Engineer: The target is a UBP-type domain-containing protein from Actinomycetes, possibly just one domain of it.

Target sequence: MTSGVPTSPNGSAPRCEHVDGLPSITPRSRGCTPCEVGGDGWTALRVCMTCGWVACSDDSPHRHARMHYQETDHPLAAAMDPGSTWRWCYVHERLV

Starting minibinder, 64 residues: SSLNLHVPAIYLDEDGNRVIAIAEEKTGNIYKIRFPKEAVETLEQWRKVIEEAKEKVKEIIEQQ

This is the structural model for those sequences.
């Protein structure tokens, strides 16, 4: 199913094609493994919609989910917060 | 508080400003708070700026 992205107060956005053809993924961990190895914490977790890699958010000290995007070019990360259903596209810089 | 705000991303815009994208869970609305790149040099300053951005968004929402 192609999801629509609600417009923000700052304008409307065109359709993000990266939501098409996503594989079925399962989160590969319960936490941010690089943070756990380093003995660090995180503010929030994201899961990569391409491969299931779980890593810490941009408002976390280490921003490992963005590093995953930078290393893999996988464009979408989903929120893992309970009750959250949103996804962020790093390429289009908006919710999808 | 009762407002459920998330930070889906922090990035640089095309003008070199740092952008904090803040999502309001209940509505799906996104608020983008911009700071000059020069405003933050350390992780501690980043944590403070993120908190300030969230407070600014709360004020915007409360004034609606």
């Amino acid at each position: 199913m192609t999801s629509g992205v609600p417009t923000s107060p700052n304008g409307s956005a065109p359709r993000c094609e990266h939501v098409d053809g996503l594989p079925s993924i399962t989160p590969r961990s319960r936490g941010c493994t690089p943070c756990e190895v380093g003995g660090d914490g995180w503010t929030a977790l994201r899961v990569c919609m391409t491969c299931g890699w779980v890593a810490c958010s941009d408002d976390s000290p280490h921003r490992h989910a963005r590093m995953h995007y930078q290393e893999t070019d996988h464009p979408l990360a989903a929120a893992m917060d309970p009750g959250s259903t949103w996804r962020w596209c790093y390429v289009h810089e908006r919710l999808v | 508080s009762s407002l459920n705000l998330h930070v889906p991303a922090i990035y640089l815009d095309e003008d070199g400003n740092r952008v904090i994208a803040i999502a309001e869970e209940k509505t799906g609305n996104i608020y983008k708070i911009r700071f000059p790149k020069e405003a933050v040099e350390t992780l501690e300053q980043w944590r403070k700026v993120i908190e300030e951005a969230k407070e600014k968004v709360k004020e915007i929402i409360e004034q609606q």

Where does the binder sit?

Analyst: Across a hydrophobic patch on the target, formed by Trp86, Trp88 and Leu95, and a charged area that includes Arg46, Asp58, Asp59 and Arg63. All structures and outcomes here are computed predictions, plausible but unconfirmed by measurement.

Engineer: The first candidate changes binder Leu12 to Glu, Glu25 to Leu and Leu43 to Phe. Leu12 has no lasting contact, Glu25 hydrogen-bonds to target Ser84, and Leu43 grazes target Pro61. What consequence does this have for binding?

Analyst: Essentially none is predicted, so the starting design remains our reference. Leu25 loses the hydrogen bond, while Phe43 rests against target Ser60 and Pro61 and binder His6 gains a hydrogen bond to target Asp81. Gains and losses may cancel.

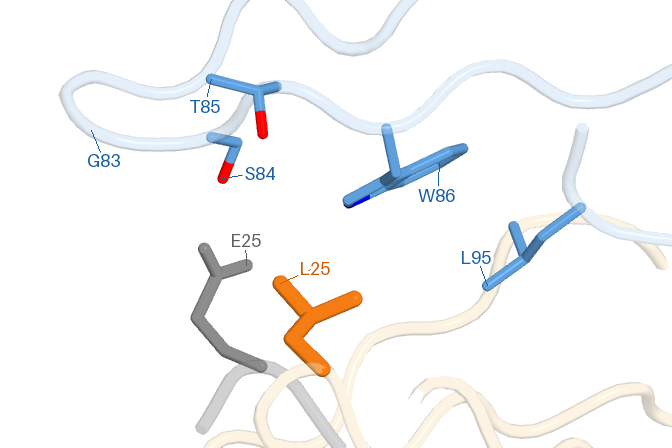
Glu25 to Leu, with the old side chain gray, the new one orange, and target residues including Ser84 and Trp86 blue. The close-ups each come from a single predicted structure, whose polar contacts are dashed; the text follows the consensus of the predictions, so the two can differ.

Engineer: Binder Ile10 lies against target Asp58 and Asp59, with backbone hydrogen bonds to Asp58 and Arg63. Is binding impaired by Ile10 to Val?

Analyst: Yes, predicted binding is impaired. The backbone bonds survive and binder His6 gains a bond to target Asp81, but the shorter valine no longer reaches Asp59, which probably accounts for the loss.

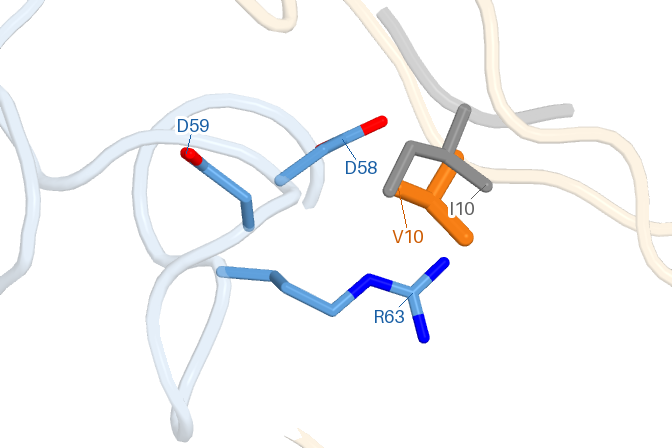
Ile10 to Val beside target Asp58, Asp59 and Arg63.

Engineer: Binder Pro8 nestles against target Trp86, Trp88 and Leu95, Lys32 hydrogen-bonds to the backbone of target Glu93, and Lys54 brushes target Asp59. What's the verdict on Pro8 to Val, Lys32 to Ala and Lys54 to Arg together?

Analyst: Unfavourable, with weaker binding expected. Val8 and Arg54 keep the same neighbours, Ala32 trades the Glu93 bond for a backbone bond with target Gly4, and binder Ala21 leaves target Trp88. Losing the proline's rigidity or the lysine's bond could each contribute.

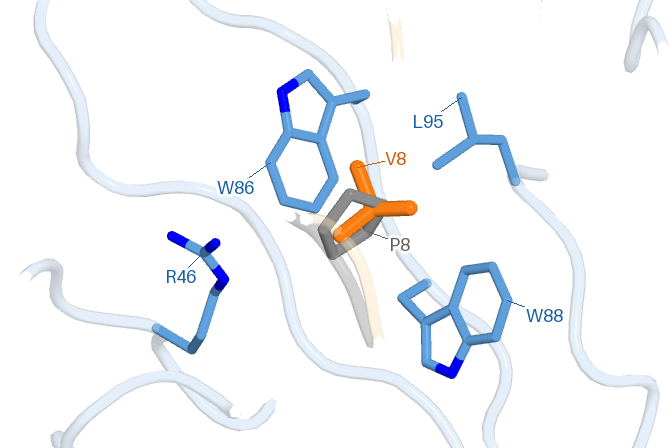
Pro8 to Val among target Arg46, Trp86, Trp88 and Leu95.

Engineer: Ile50, in the binder's helix, leans on target Asp59. Explain what Ile50 to Tyr does to binding.

Analyst: It impairs modelled binding. Tyrosine keeps the contact and even adds a hydrogen bond to Asp59, so the contacts don't explain the decline.

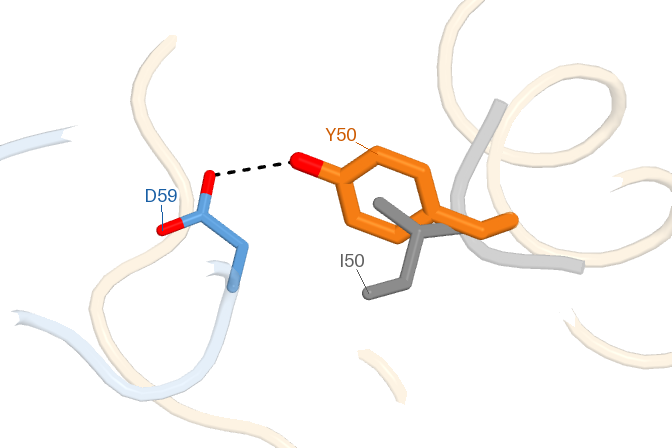
Ile50 to Tyr next to target Asp59.

Engineer: Binder Val7 touches target Asp59 and makes a backbone hydrogen bond to target Arg46. Pro8 sits on the hydrophobic patch, and Tyr31 has no regular partner. Would combining Val7 to Tyr, Pro8 to Gln and Tyr31 to Arg be considered affinity-maturing?

Analyst: No, it sharply erodes predicted affinity. The binder can't be placed reliably, so its new contacts are unknown. Polar glutamine on a hydrophobic patch is a plausible cause, though the other replacements may share the blame.

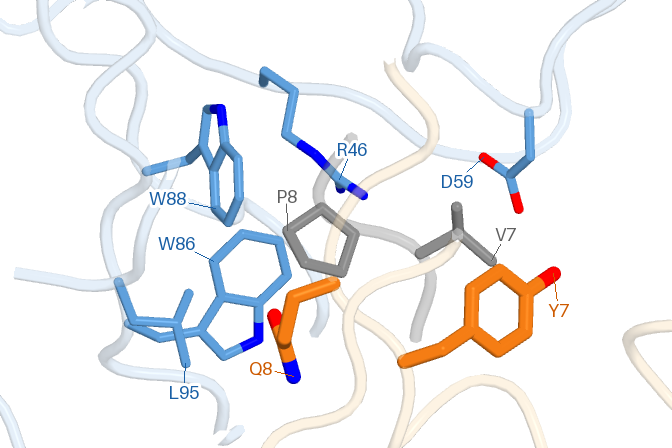
Pro8 to Gln and Val7 to Tyr, overlaid on the reference pose near target Arg46, Asp59, Trp86, Trp88 and Leu95.

Engineer: Back to binder Ile50, against target Asp59. Is Ile50 to Trp an improvement or a regression over the reference?

Analyst: A regression in computed binding, although tryptophan still touches Asp59. Since tyrosine also loses ground, this helix position may be poorly suited to bulky aromatic rings.

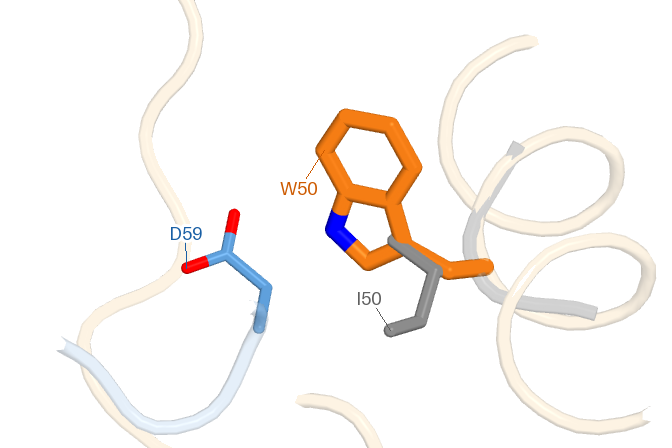
Ile50 to Trp next to target Asp59.

Engineer: Binder Ala9 and Tyr11 both contact target Trp88, Tyr11 also meets target Glu93, and Lys54 skims target Asp59. What consequence do Ala9 to Leu, Tyr11 to Trp and Lys54 to Phe have together?

Analyst: Predicted binding is about unchanged. The binder shifts, and Leu9 adds target Arg66 and Tyr90, while Trp11 only grazes target Arg63 and Phe54 stays peripheral. Binder His6 and Glu25 gain hydrogen bonds, but Pro8, Ile10 and Ala21 each lose some packing. It looks like an even trade.

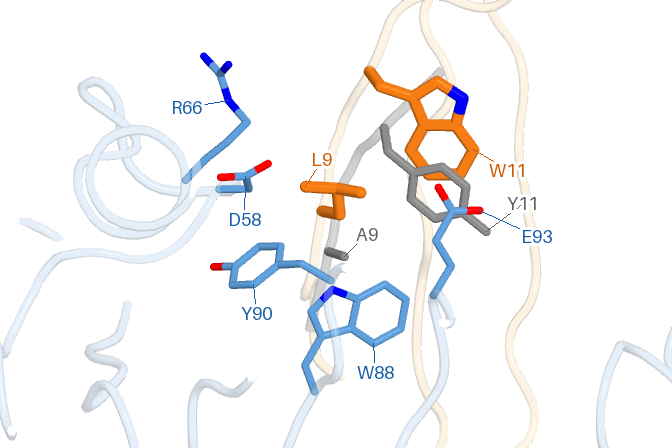
Ala9 to Leu and Tyr11 to Trp with target Arg66, Trp88, Tyr90 and Glu93.

Engineer: Take binder Pro8 alone, in its loop over target Trp86, Trp88 and Leu95. Is binding impaired by Pro8 to Ile?

Analyst: Yes, severely, according to the prediction. Isoleucine touches the same residues, but the binder moves, pulling its His6 off target Trp86 and its Glu25 off target Ser84. Proline's ring restricts the backbone, so it may hold the loop in a shape that hydrophobicity alone can't maintain.

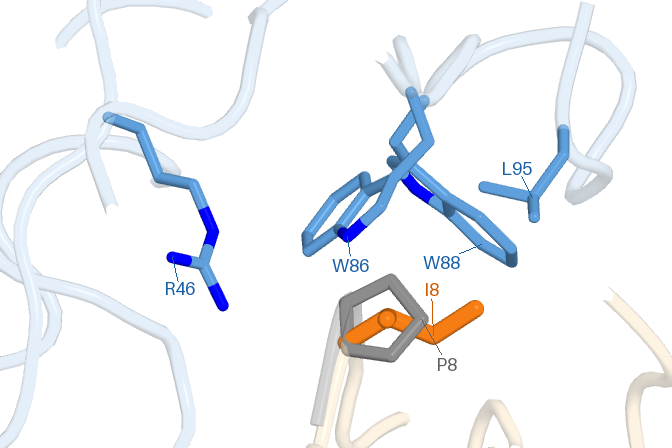
Pro8 to Ile among target Arg46, Trp86, Trp88 and Leu95.

Engineer: Asn29, on the binder's third strand, contacts target Pro9. What's the verdict on Asn29 to Trp?

Analyst: Neutral, with similar binding expected. Tryptophan spreads along target Pro6, Thr7, Ser8 and Pro9. That stretch near the chain's start may be too flexible to reward extra coverage.

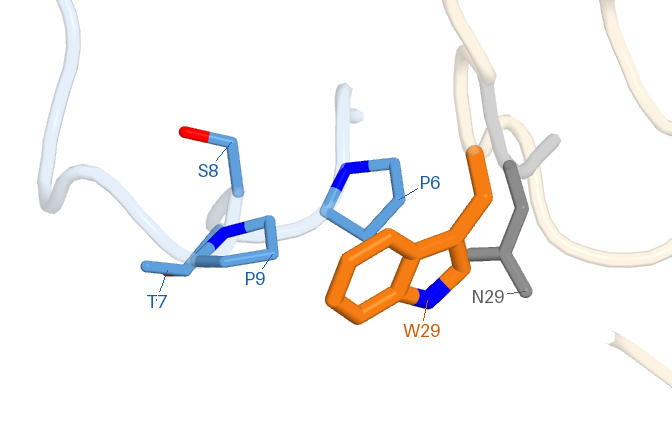
Asn29 to Trp along target Pro6, Thr7, Ser8 and Pro9.

Engineer: On the same strand, binder Lys32 hydrogen-bonds to the backbone of target Glu93. Explain what Lys32 to Arg does.

Analyst: It enhances predicted binding, and this candidate becomes the reference. Arginine keeps the bond, and binder Ile30 now also meets target Trp88. The broader guanidinium group preserves the positive charge and may let the strand settle more snugly.

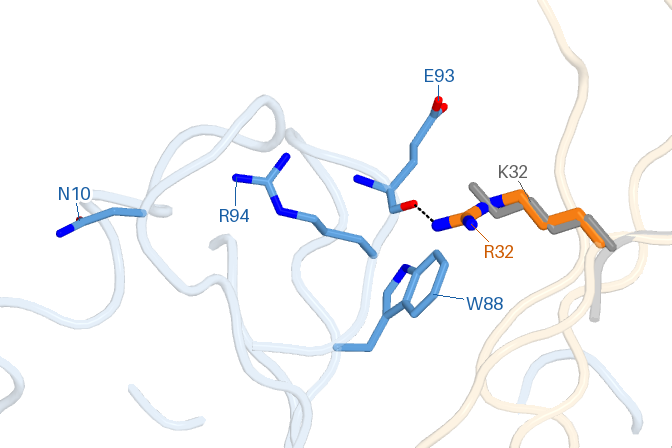
Lys32 to Arg near target Trp88, Glu93 and Arg94.

Engineer: Binder Ile30 now touches target Trp88 and Leu95, whereas binder Ser2 and Arg47 have no consistent contacts. Would Ser2 to Leu, Ile30 to Val and Arg47 to Tyr together mature affinity?

Analyst: Yes, computed affinity improves, and all three carry forward into the new reference. Val30 keeps only Leu95, Tyr47 lightly touches target Pro61, and binder Trp46 settles against target Arg63, though a backbone bond from binder Ile10 to target Arg66 is lost. Better helix packing may be the reason, but no single replacement can be credited.

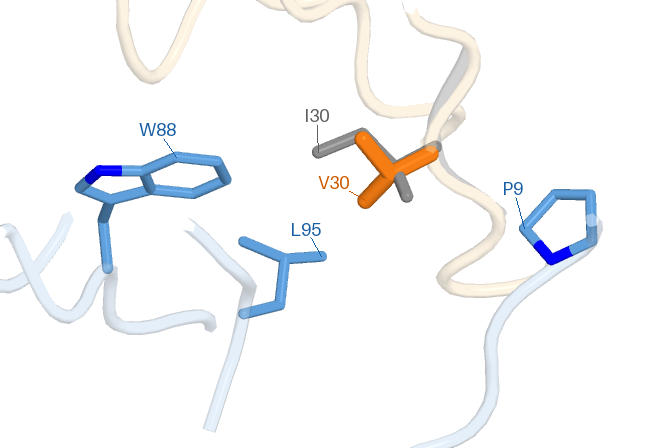
Ile30 to Val near target Pro9, Trp88 and Leu95.

Engineer: Ile10, on the binder's first strand, still lies against target Asp58 and Asp59. Is Ile10 to Tyr an improvement or a regression?

Analyst: A predicted regression. The backbone bonds persist, but the side chain now contacts target Asp58 and Arg63. Like valine, tyrosine gives up Asp59, suggesting that isoleucine's fit there matters.

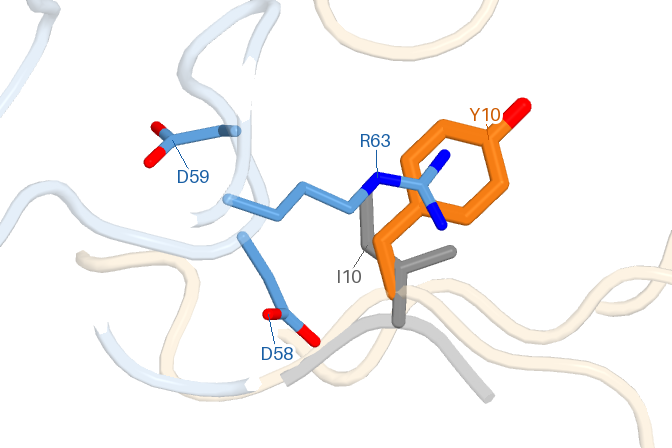
Ile10 to Tyr beside target Asp58, Asp59 and Arg63.

Engineer: In the reference, binder Tyr11 rests on target Glu93. What consequence does Tyr11 to Phe have?

Analyst: Little or none for modelled binding, so tyrosine stays. Phenylalanine contacts target Trp88 and Glu93, and binder Ile10 regains its backbone bond to target Arg66. The hydroxyl appears dispensable.

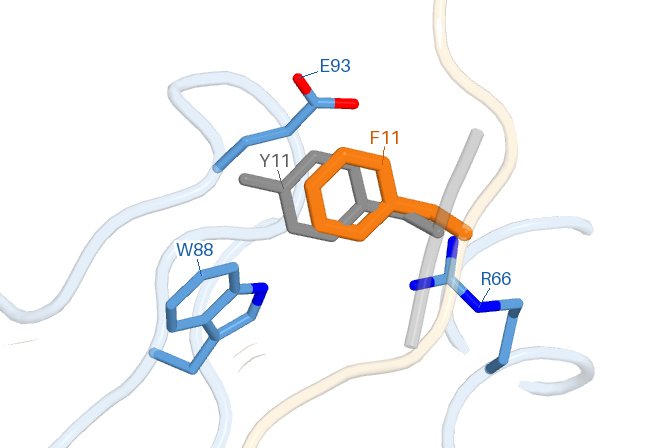
Tyr11 to Phe with target Arg66, Trp88 and Glu93.

Engineer: Binder Pro8 still covers target Trp86, Trp88 and Leu95. Is binding impaired by Pro8 to Lys?

Analyst: Yes, it's predicted to be far weaker, and no trustworthy bound arrangement emerges. Lysine probably both loosens the loop and brings a charge onto a hydrophobic surface.

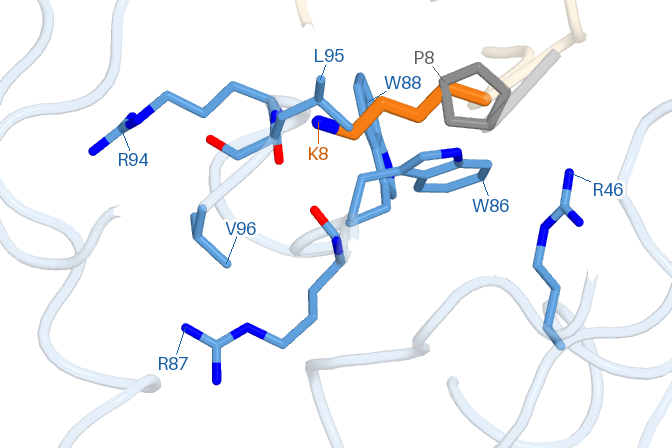
Pro8 to Lys, overlaid on the reference pose near target Arg46, Trp86, Trp88 and Leu95.

Engineer: Phe35, on the binder's third strand, makes no sustained target contact. What's the verdict on Phe35 to Tyr?

Analyst: Neutral for expected binding, so the reference stands. Tyrosine doesn't engage the target either, which likely explains it. The bond from binder Ile10 to target Arg66 reappears, again without evident benefit.

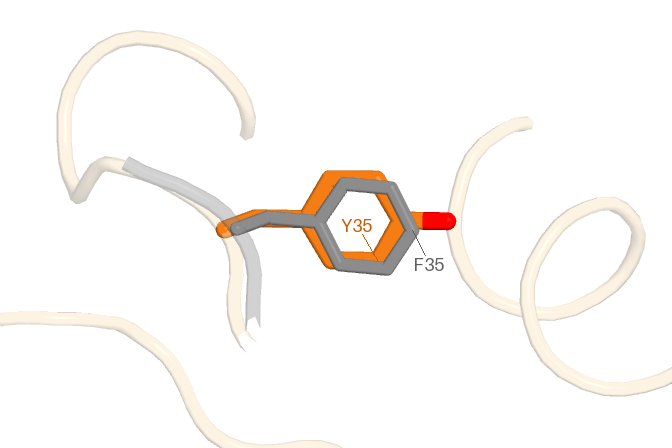
Phe35 to Tyr, with no target residue near enough to draw.

Engineer: Binder His6 touches target Asp81 and Trp86, Ile10 meets target Asp58 and Asp59, and Arg32 bonds to the backbone of target Glu93. Explain what His6 to Trp, Ile10 to Val and Arg32 to Ile do together.

Analyst: They impair predicted binding. The pose changes, with Trp6 moving to target Arg46, Ala79 and Leu95. Val10 loses Asp59, Ile32 disengages, and binder Pro8 leaves target Trp86 and Leu95. New hydrogen bonds from binder Glu25 and Trp46 apparently don't compensate. Val10 is unfavourable alone in the starting design, but its share here is uncertain.

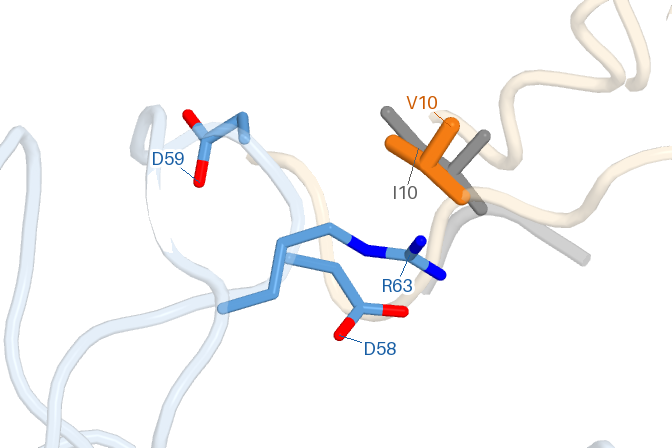
Ile10 to Val with target Asp58, Asp59 and Arg63.

Engineer: Which design is best overall?

Analyst: The one carrying Ser2 to Leu, Ile30 to Val, Lys32 to Arg and Arg47 to Tyr. It's predicted to bind far better than the start, with a confidently modelled interface.

Final sequence: SLLNLHVPAIYLDEDGNRVIAIAEEKTGNVYRIRFPKEAVETLEQWYKVIEEAKEKVKEIIEQQ

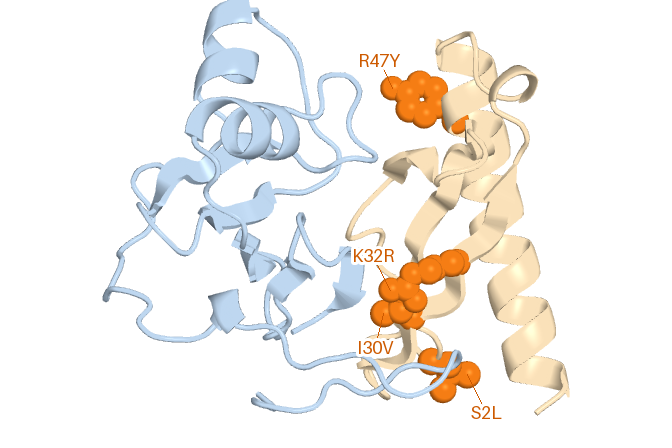
The final complex, with the target pale blue, the binder pale orange, and side chains that differ from the start as orange spheres.

Engineer: So what does this target want from a binder?

Analyst: The predictions favour an interface built around binder positions 6 to 11. Pro8 sits on target Trp86, Trp88 and Leu95, flanked by His6 and Ala9. The backbones of binder Val7 and Ile10 hydrogen-bond to the charged area, while the isoleucine side chain fits against target Asp58 and Asp59. Position 11 accepts tyrosine or phenylalanine.

Around that core, they favour arginine at binder position 32 for the backbone of target Glu93, isoleucine at 50 for target Asp59, and Leu2, Val30 and Tyr47 as a set. They argue most strongly against replacing Pro8, even with a hydrophobic residue, and also against valine or tyrosine at 10 and large aromatics at 50. Extra contacts alone, as with Trp29 or Tyr50, don't ensure stronger predicted binding.